Biochemist: The target is a BLUF domain-containing protein from Alteromonas: MFRLIYVSDVNQDLLDSDALASLLTKARKNNAELDLTGMLLCDYVNFFQVLEGDEQQVRKLFDVIKRDQRHTNVVIVAEESCSDRLFGQWRMGFSSLENVDKQDLSRLNAEEAKALAATYANFHEKS

The starting design is a 64-residue minibinder: SEEEEYRQELIDKVLIAFGFWAKKKGLMQNEYVRIQYLKLKKKAKIMSIEELEEILKIIKKMKN

Modelled complex:
Amino acid sequence: MFRLIYVSDVNQDLLDSDALASLLTKARKNNAELDLTGMLLCDYVNFFQVLEGDEQQVRKLFDVIKRDQRHTNVVIVAEESCSDRLFGQWRMGFSSLENVDKQDLSRLNAEEAKALAATYANFHEKS
Amino acid sequence: SEEEEYRQELIDKVLIAFGFWAKKKGLMQNEYVRIQYLKLKKKAKIMSIEELEEILKIIKKMKN
């Protein structure tokens, strides 16, 4: 099984409340169809997203995500083979205000991104 | 069911609208706002469609 983590810049001109809700709804439908799981963190400056599942399906979905106009500067910050899903009960978890600590999502290295994903996986276990 | 899917979409809309309100007010780092967000998230999981629609209207009308 494969996990991909990317960070991107929110397109401030295109992302409003309705656009983000629509993005999340579509992400959940796509993930259900492709048997993917993950989470989306939005601090309203950046997106941080975890995608988990079959590598071919994750990479195909990521190619679609890269072309979405609601963000720019999409960068893969971590890729790993994994035995288990962090977000196995979630087609796409959503997080925004759960963590009050300032983290500059645009400056995460791979180890920091994996640690952040694990932190948010614990938050979603309570759902 | 299509009704339960719609209810889940409303929960997303409520939480997202709250987040944009917090961003607009400069309150993304405010601990009390975070606590209110977490309470809303918990409550929204058990709210009816009608209740979710009403609270979404309230949040979208909230003043600076």
């Amino acid at each position: 099984m494969f996990r991909l983590i990317y960070v991107s810049d929110v397109n401030q001109d295109l992302l409003d409340s309705d656009a983000l809700a629509s993005l999340l709804t579509k992400a959940r439908k796509n993930n259900a169809e492709l048997d993917l799981t993950g989470m989306l963190l939005c601090d309203y400056v950046n997106f941080f997203q975890v995608l988990e599942g079959d590598e071919q399906q994750v990479r195909k979905l990521f190619d679609v995500i890269k072309r979405d106009q609601r963000h720019t500067n999409v960068v893969i910050v971590a890729e790993e083979s994994c035995s288990d899903r962090l977000f196995g009960q979630w087609r796409m978890g959503f997080s925004s205000l759960e963590n009050v600590d300032k983290q500059d999502l645009s400056r995460l290295n791979a180890e920091e991104a994996k640690a952040l994903a694990a932190t948010y996986a614990n938050f979603h276990e309570k759902s | 069911s299509e009704e339960e899917e719609y209810r889940q979409e409303l929960i997303d809309k409520v939480l997202i609208a709250f987040g944009f309100w917090a961003k607009k007010k400069g309150l993304m780092q405010n601990e009390y706002v975070r606590i209110q967000y977490l309470k809303l998230k918990k409550k929204a999981k058990i709210m009816s469609i009608e209740e979710l629609e009403e609270i979404l209207k309230i949040i979208k009308k909230m003043k600076n």

How does it sit?

Structural biologist: Every structure and binding effect here is a model prediction, not an experimental finding. The binder's first helix lays I16 and F20 against a largely hydrophobic patch around target L20, while its D12 pairs with target R28. Its second helix and the preceding loop follow the target's S96 to K102 loop, and its third helix reaches target D18.

Biochemist: In the opening round, is binding impaired by the swap I35K?

Structural biologist: No, it's predicted to be preserved. Neither side chain at this second-helix position steadily touches the target, which may explain the tolerance, although binder R34 loses contact with target V100. The starting design remains our reference, the best so far.

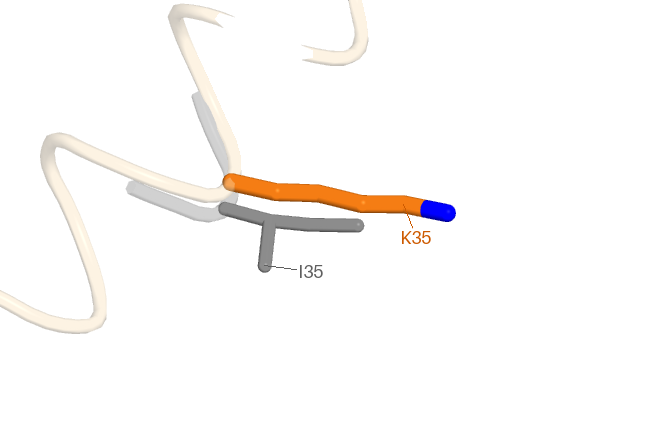
I35K, with no target residue close enough to draw; close-ups show the old side chain gray, the new one orange and target residues blue. Dashes in these pictures mark polar contacts in a single prediction; the discussion ignores those that don't recur across predictions.

Biochemist: Does Y37K compromise binding relative to the reference?

Structural biologist: Yes, severely, in the prediction. This second-helix tyrosine hydrogen-bonds to target S96 and rests against L97 and E98. With lysine, no reliable bound arrangement emerges. Presumably a flexible, charged chain cannot replace the ring and hydroxyl, even with an acid nearby.

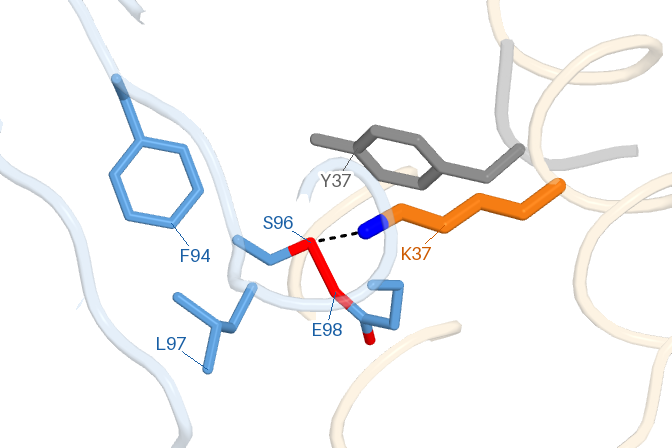
Y37K beside target F94, S96, L97 and E98.

Biochemist: Is the I16L variant a stronger binder?

Structural biologist: No, it's predicted to be weaker. Isoleucine touches target S17, L20, A21 and F94. Leucine keeps the last three but loses S17, while binder K13 picks up A21. The two are isomers, so the patch seems to care where the side chain branches.

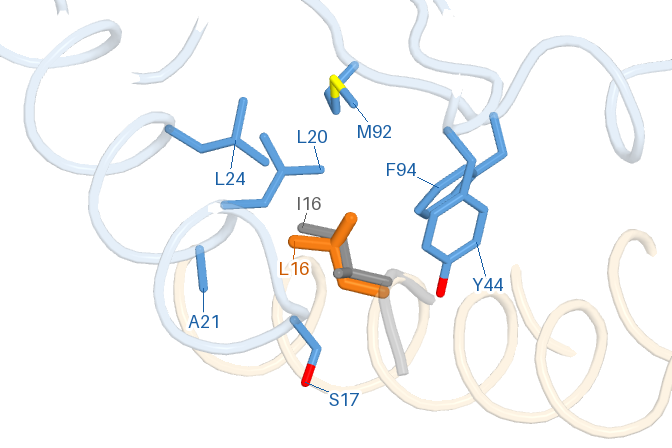
I16L among target S17, L20, A21, L24, Y44, M92 and F94.

Biochemist: How would binding shift with K45E?

Structural biologist: It probably wouldn't, by the prediction. Glutamate gives up this second-helix lysine's hydrogen bond and packing with target S127. Elsewhere, binder R34 gains a hydrogen bond to target E98's backbone, and binder Q29 leaves target K102. The bond to the target's last residue looks dispensable.

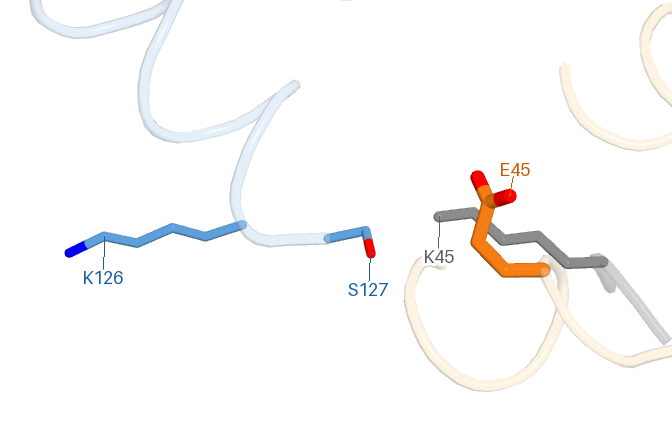
K45E near target K126 and S127.

Biochemist: Would ordering K60Q give me a better binder?

Structural biologist: No, an equivalent one is expected. The third-helix lysine forms a salt bridge with target D18, whereas glutamine makes no lasting contact. Water competes for exposed charges, so that pair may be worth little.

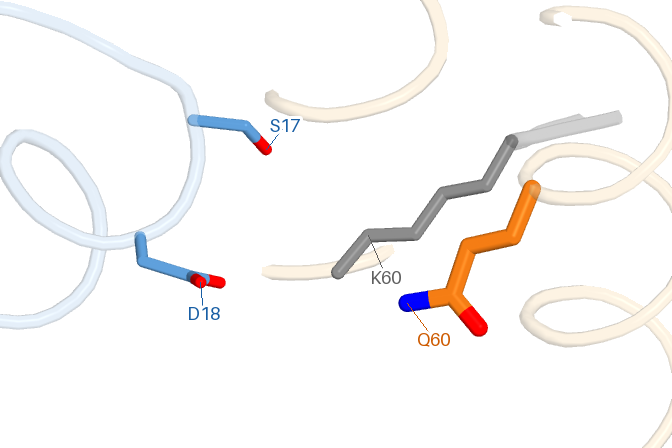
K60Q near target S17 and D18.

Biochemist: What's E9Q likely to do to binding?

Structural biologist: Likely nothing, the model suggests. The first-helix glutamate rests on target T25, and glutamine only grazes it. Neither the charge nor the closer contact appears essential, and the reference is still the starting design.

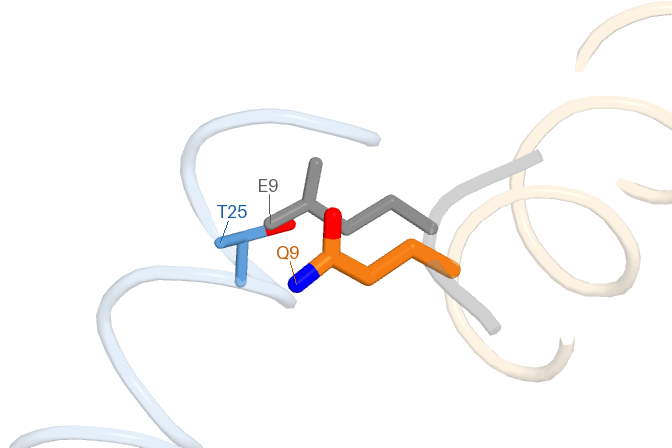
E9Q beside target T25.

Biochemist: Is binding impaired by M28L?

Structural biologist: Not at all; it's predicted to be enhanced, and this becomes the reference. Methionine, in the binder's loop, touches target Y44 and L97, while leucine touches only Y44. The contacts don't explain the gain, though a less flexible side chain might cost less to hold in place.

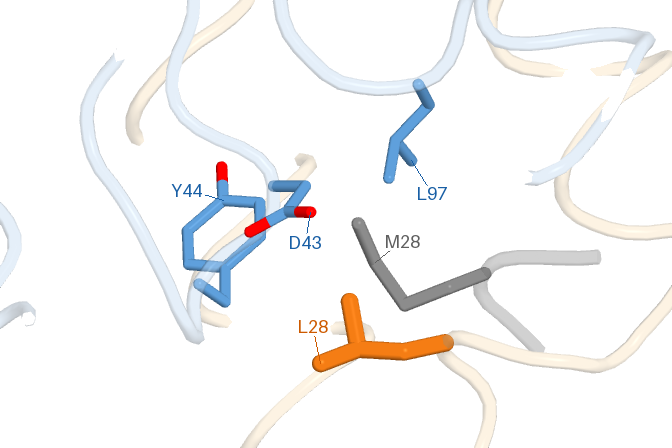
M28L with target D43, Y44 and L97.

Biochemist: Does F18R compromise binding relative to this new reference?

Structural biologist: Yes, the prediction says it does. The first-helix phenylalanine lies against target L97, a contact arginine fails to hold. Binder Y37 also loses its hydrogen bond and packing with target E98. I infer that the ring both covers the leucine and helps seat the tyrosine.

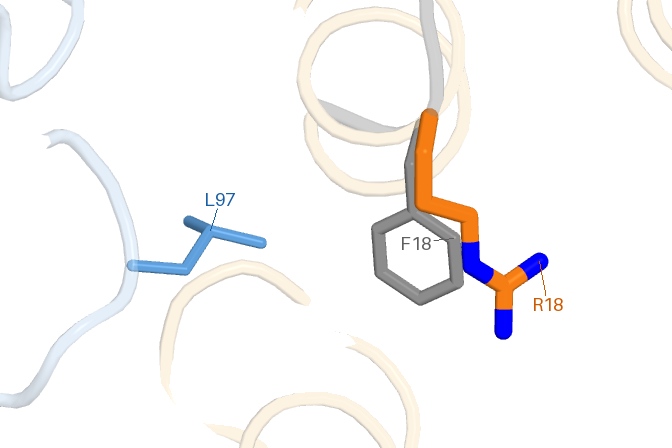
F18R beside target L97.

Biochemist: Is the K23I variant a stronger binder?

Structural biologist: No, it's modelled as weaker. Both side chains lean on target Y44 from the first helix, so that contact doesn't account for it. Perhaps lysine's long reach and polar tip suit this spot, near target Q12, better than a short, branched hydrocarbon.

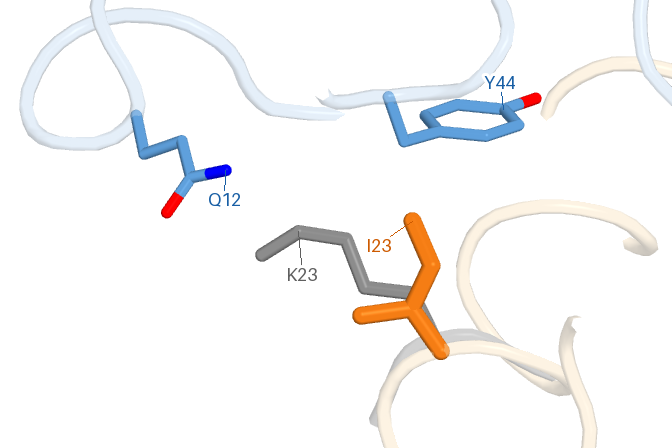
K23I with target Q12 and Y44.

Biochemist: How would binding shift if the binder took on E5V?

Structural biologist: No real shift is predicted. Early in the first helix, neither glutamate nor valine keeps hold of the target, so the added hydrophobic surface apparently has nothing to cover.

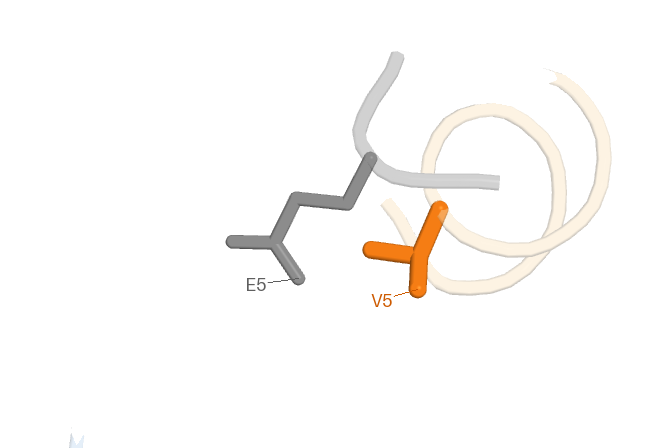
E5V, with no target residue close enough to draw.

Biochemist: Would ordering K45T give me a better binder?

Structural biologist: No, it's predicted to be equivalent. In this reference the lysine only brushes target S127, and the shorter threonine has no steady partner. As with glutamate, little seems lost.

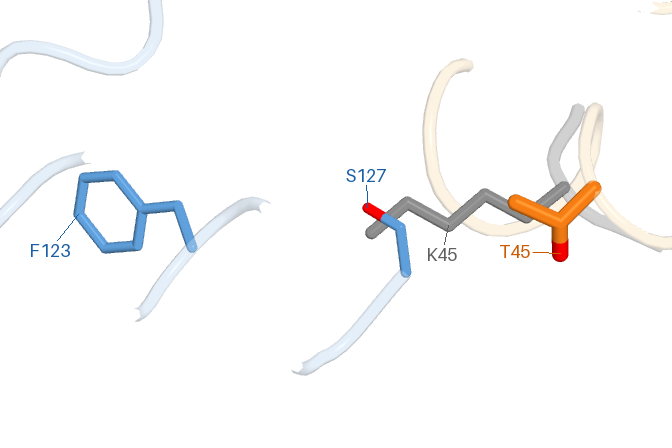
K45T near target F123 and S127.

Biochemist: What's Y37L likely to do?

Structural biologist: Likely diminish binding, by the prediction. Tyrosine now hydrogen-bonds to target S96 and E98 and lies against L97 and E98; leucine retains only L97. Binder L28 gains contact with that residue as binder F18 loses it, and binder R34 pairs with target D101. Taken with the lysine result, this suggests that hydrophobicity alone cannot replace a ring that also hydrogen-bonds.

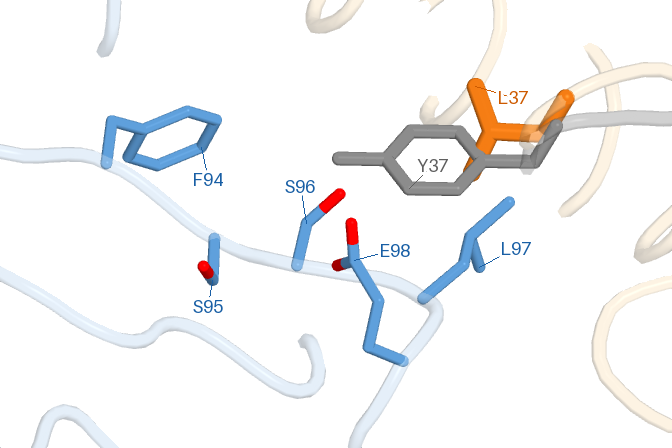
Y37L against target F94, S95, S96, L97 and E98.

Biochemist: Is binding impaired by Q29N?

Structural biologist: No, it's computed to be enhanced, so Q29N joins M28L in the reference. Both amides only skim target K102, leaving the gain unexplained by contacts. Asparagine readily adopts turn conformations and might suit the binder's loop, but that is conjecture.

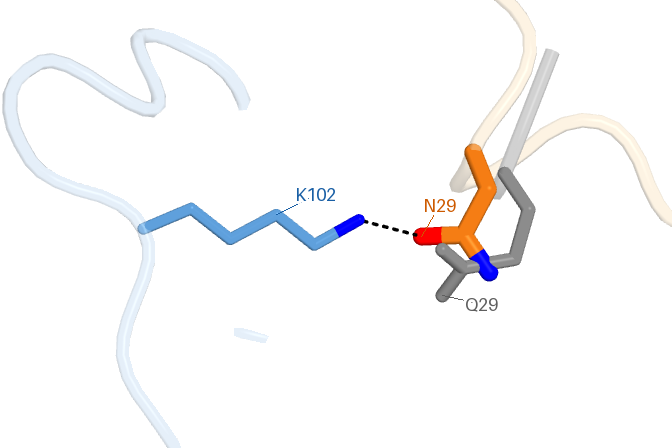
Q29N near target K102.

Biochemist: Does F20L compromise binding?

Structural biologist: No, it's a predicted improvement, and we carry it forward too. Phenylalanine touches target L15, D16, S17, L20 and Y44; leucine keeps all but target L20. Further along the helix, binder E5 now rests on target T25 and forms a salt bridge with K29, while binder E9 meets target A21. The smaller side chain may let the whole helix settle better.

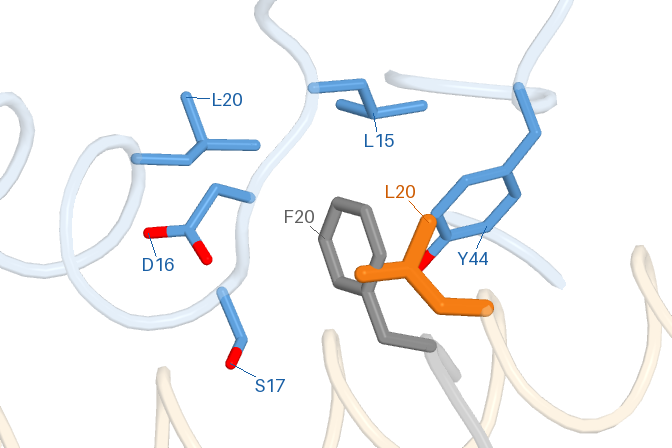
F20L among target L15, D16, S17, L20 and Y44.

Biochemist: Is the E31K variant stronger than that reference?

Structural biologist: No, equivalent in the model. Either side chain at this second-helix position hardly reaches target V100. Binder R34 gains contact with target L97 and a hydrogen bond to N99's backbone, without evident benefit, so we keep glutamate.

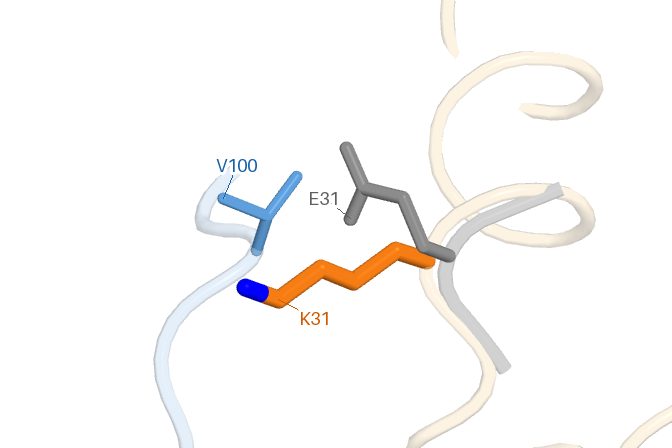
E31K near target V100.

Biochemist: How would binding shift with K45R?

Structural biologist: It's expected to stay about the same. Arginine keeps the positive charge and rests on target S127 just as lysine does, apparently adding nothing. The reference stands.

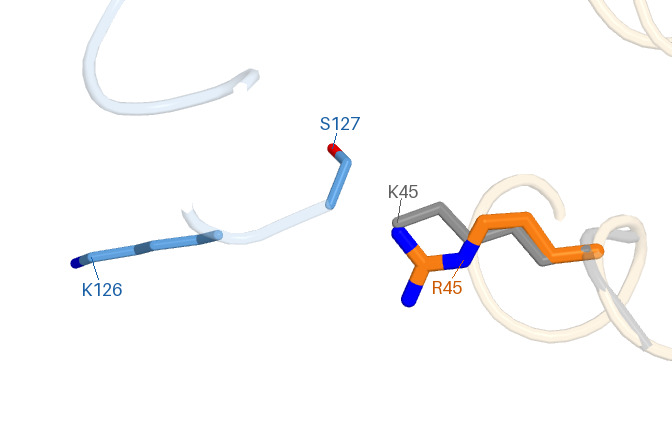
K45R near target K126 and S127.

Biochemist: Which design comes out best overall?

Structural biologist: The one carrying M28L, Q29N and F20L. It has a confidently modelled interface and is predicted to bind far better than the start.

Its sequence is: SEEEEYRQELIDKVLIAFGLWAKKKGLLNNEYVRIQYLKLKKKAKIMSIEELEEILKIIKKMKN

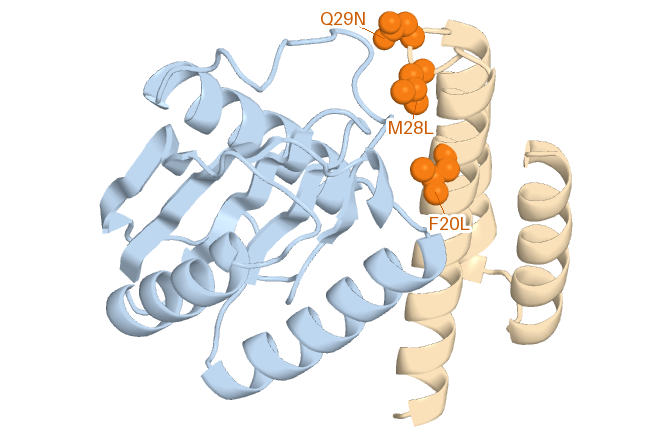
The final complex, with the target pale blue, the binder pale orange and side chains that differ from the start as orange spheres.

Biochemist: So what does this target want from a binder?

Structural biologist: The predictions favor well-fitted side chains on two surfaces. On the patch around target L20, F94 and Y44, they prefer isoleucine to leucine at binder position 16, leucine to phenylalanine at 20, and leucine to methionine at 28, with lysine kept at 23. Along target S96 to E98, they favor tyrosine at binder 37 for packing and hydrogen bonds, and phenylalanine at 18 to cover target L97. Asparagine is preferred to glutamine at binder 29, for unclear reasons.

Salt bridges from binder D12 to target R28 and binder K41 to target E98 appear in both the starting and final models, but no round probes them. Binder positions 9, 31, 35, 45 and 60 tolerate the swaps tried, as does 5, though only before it engages target K29. The predictions argue against arginine at binder 18, isoleucine at 23 and, above all, giving up the tyrosine at 37.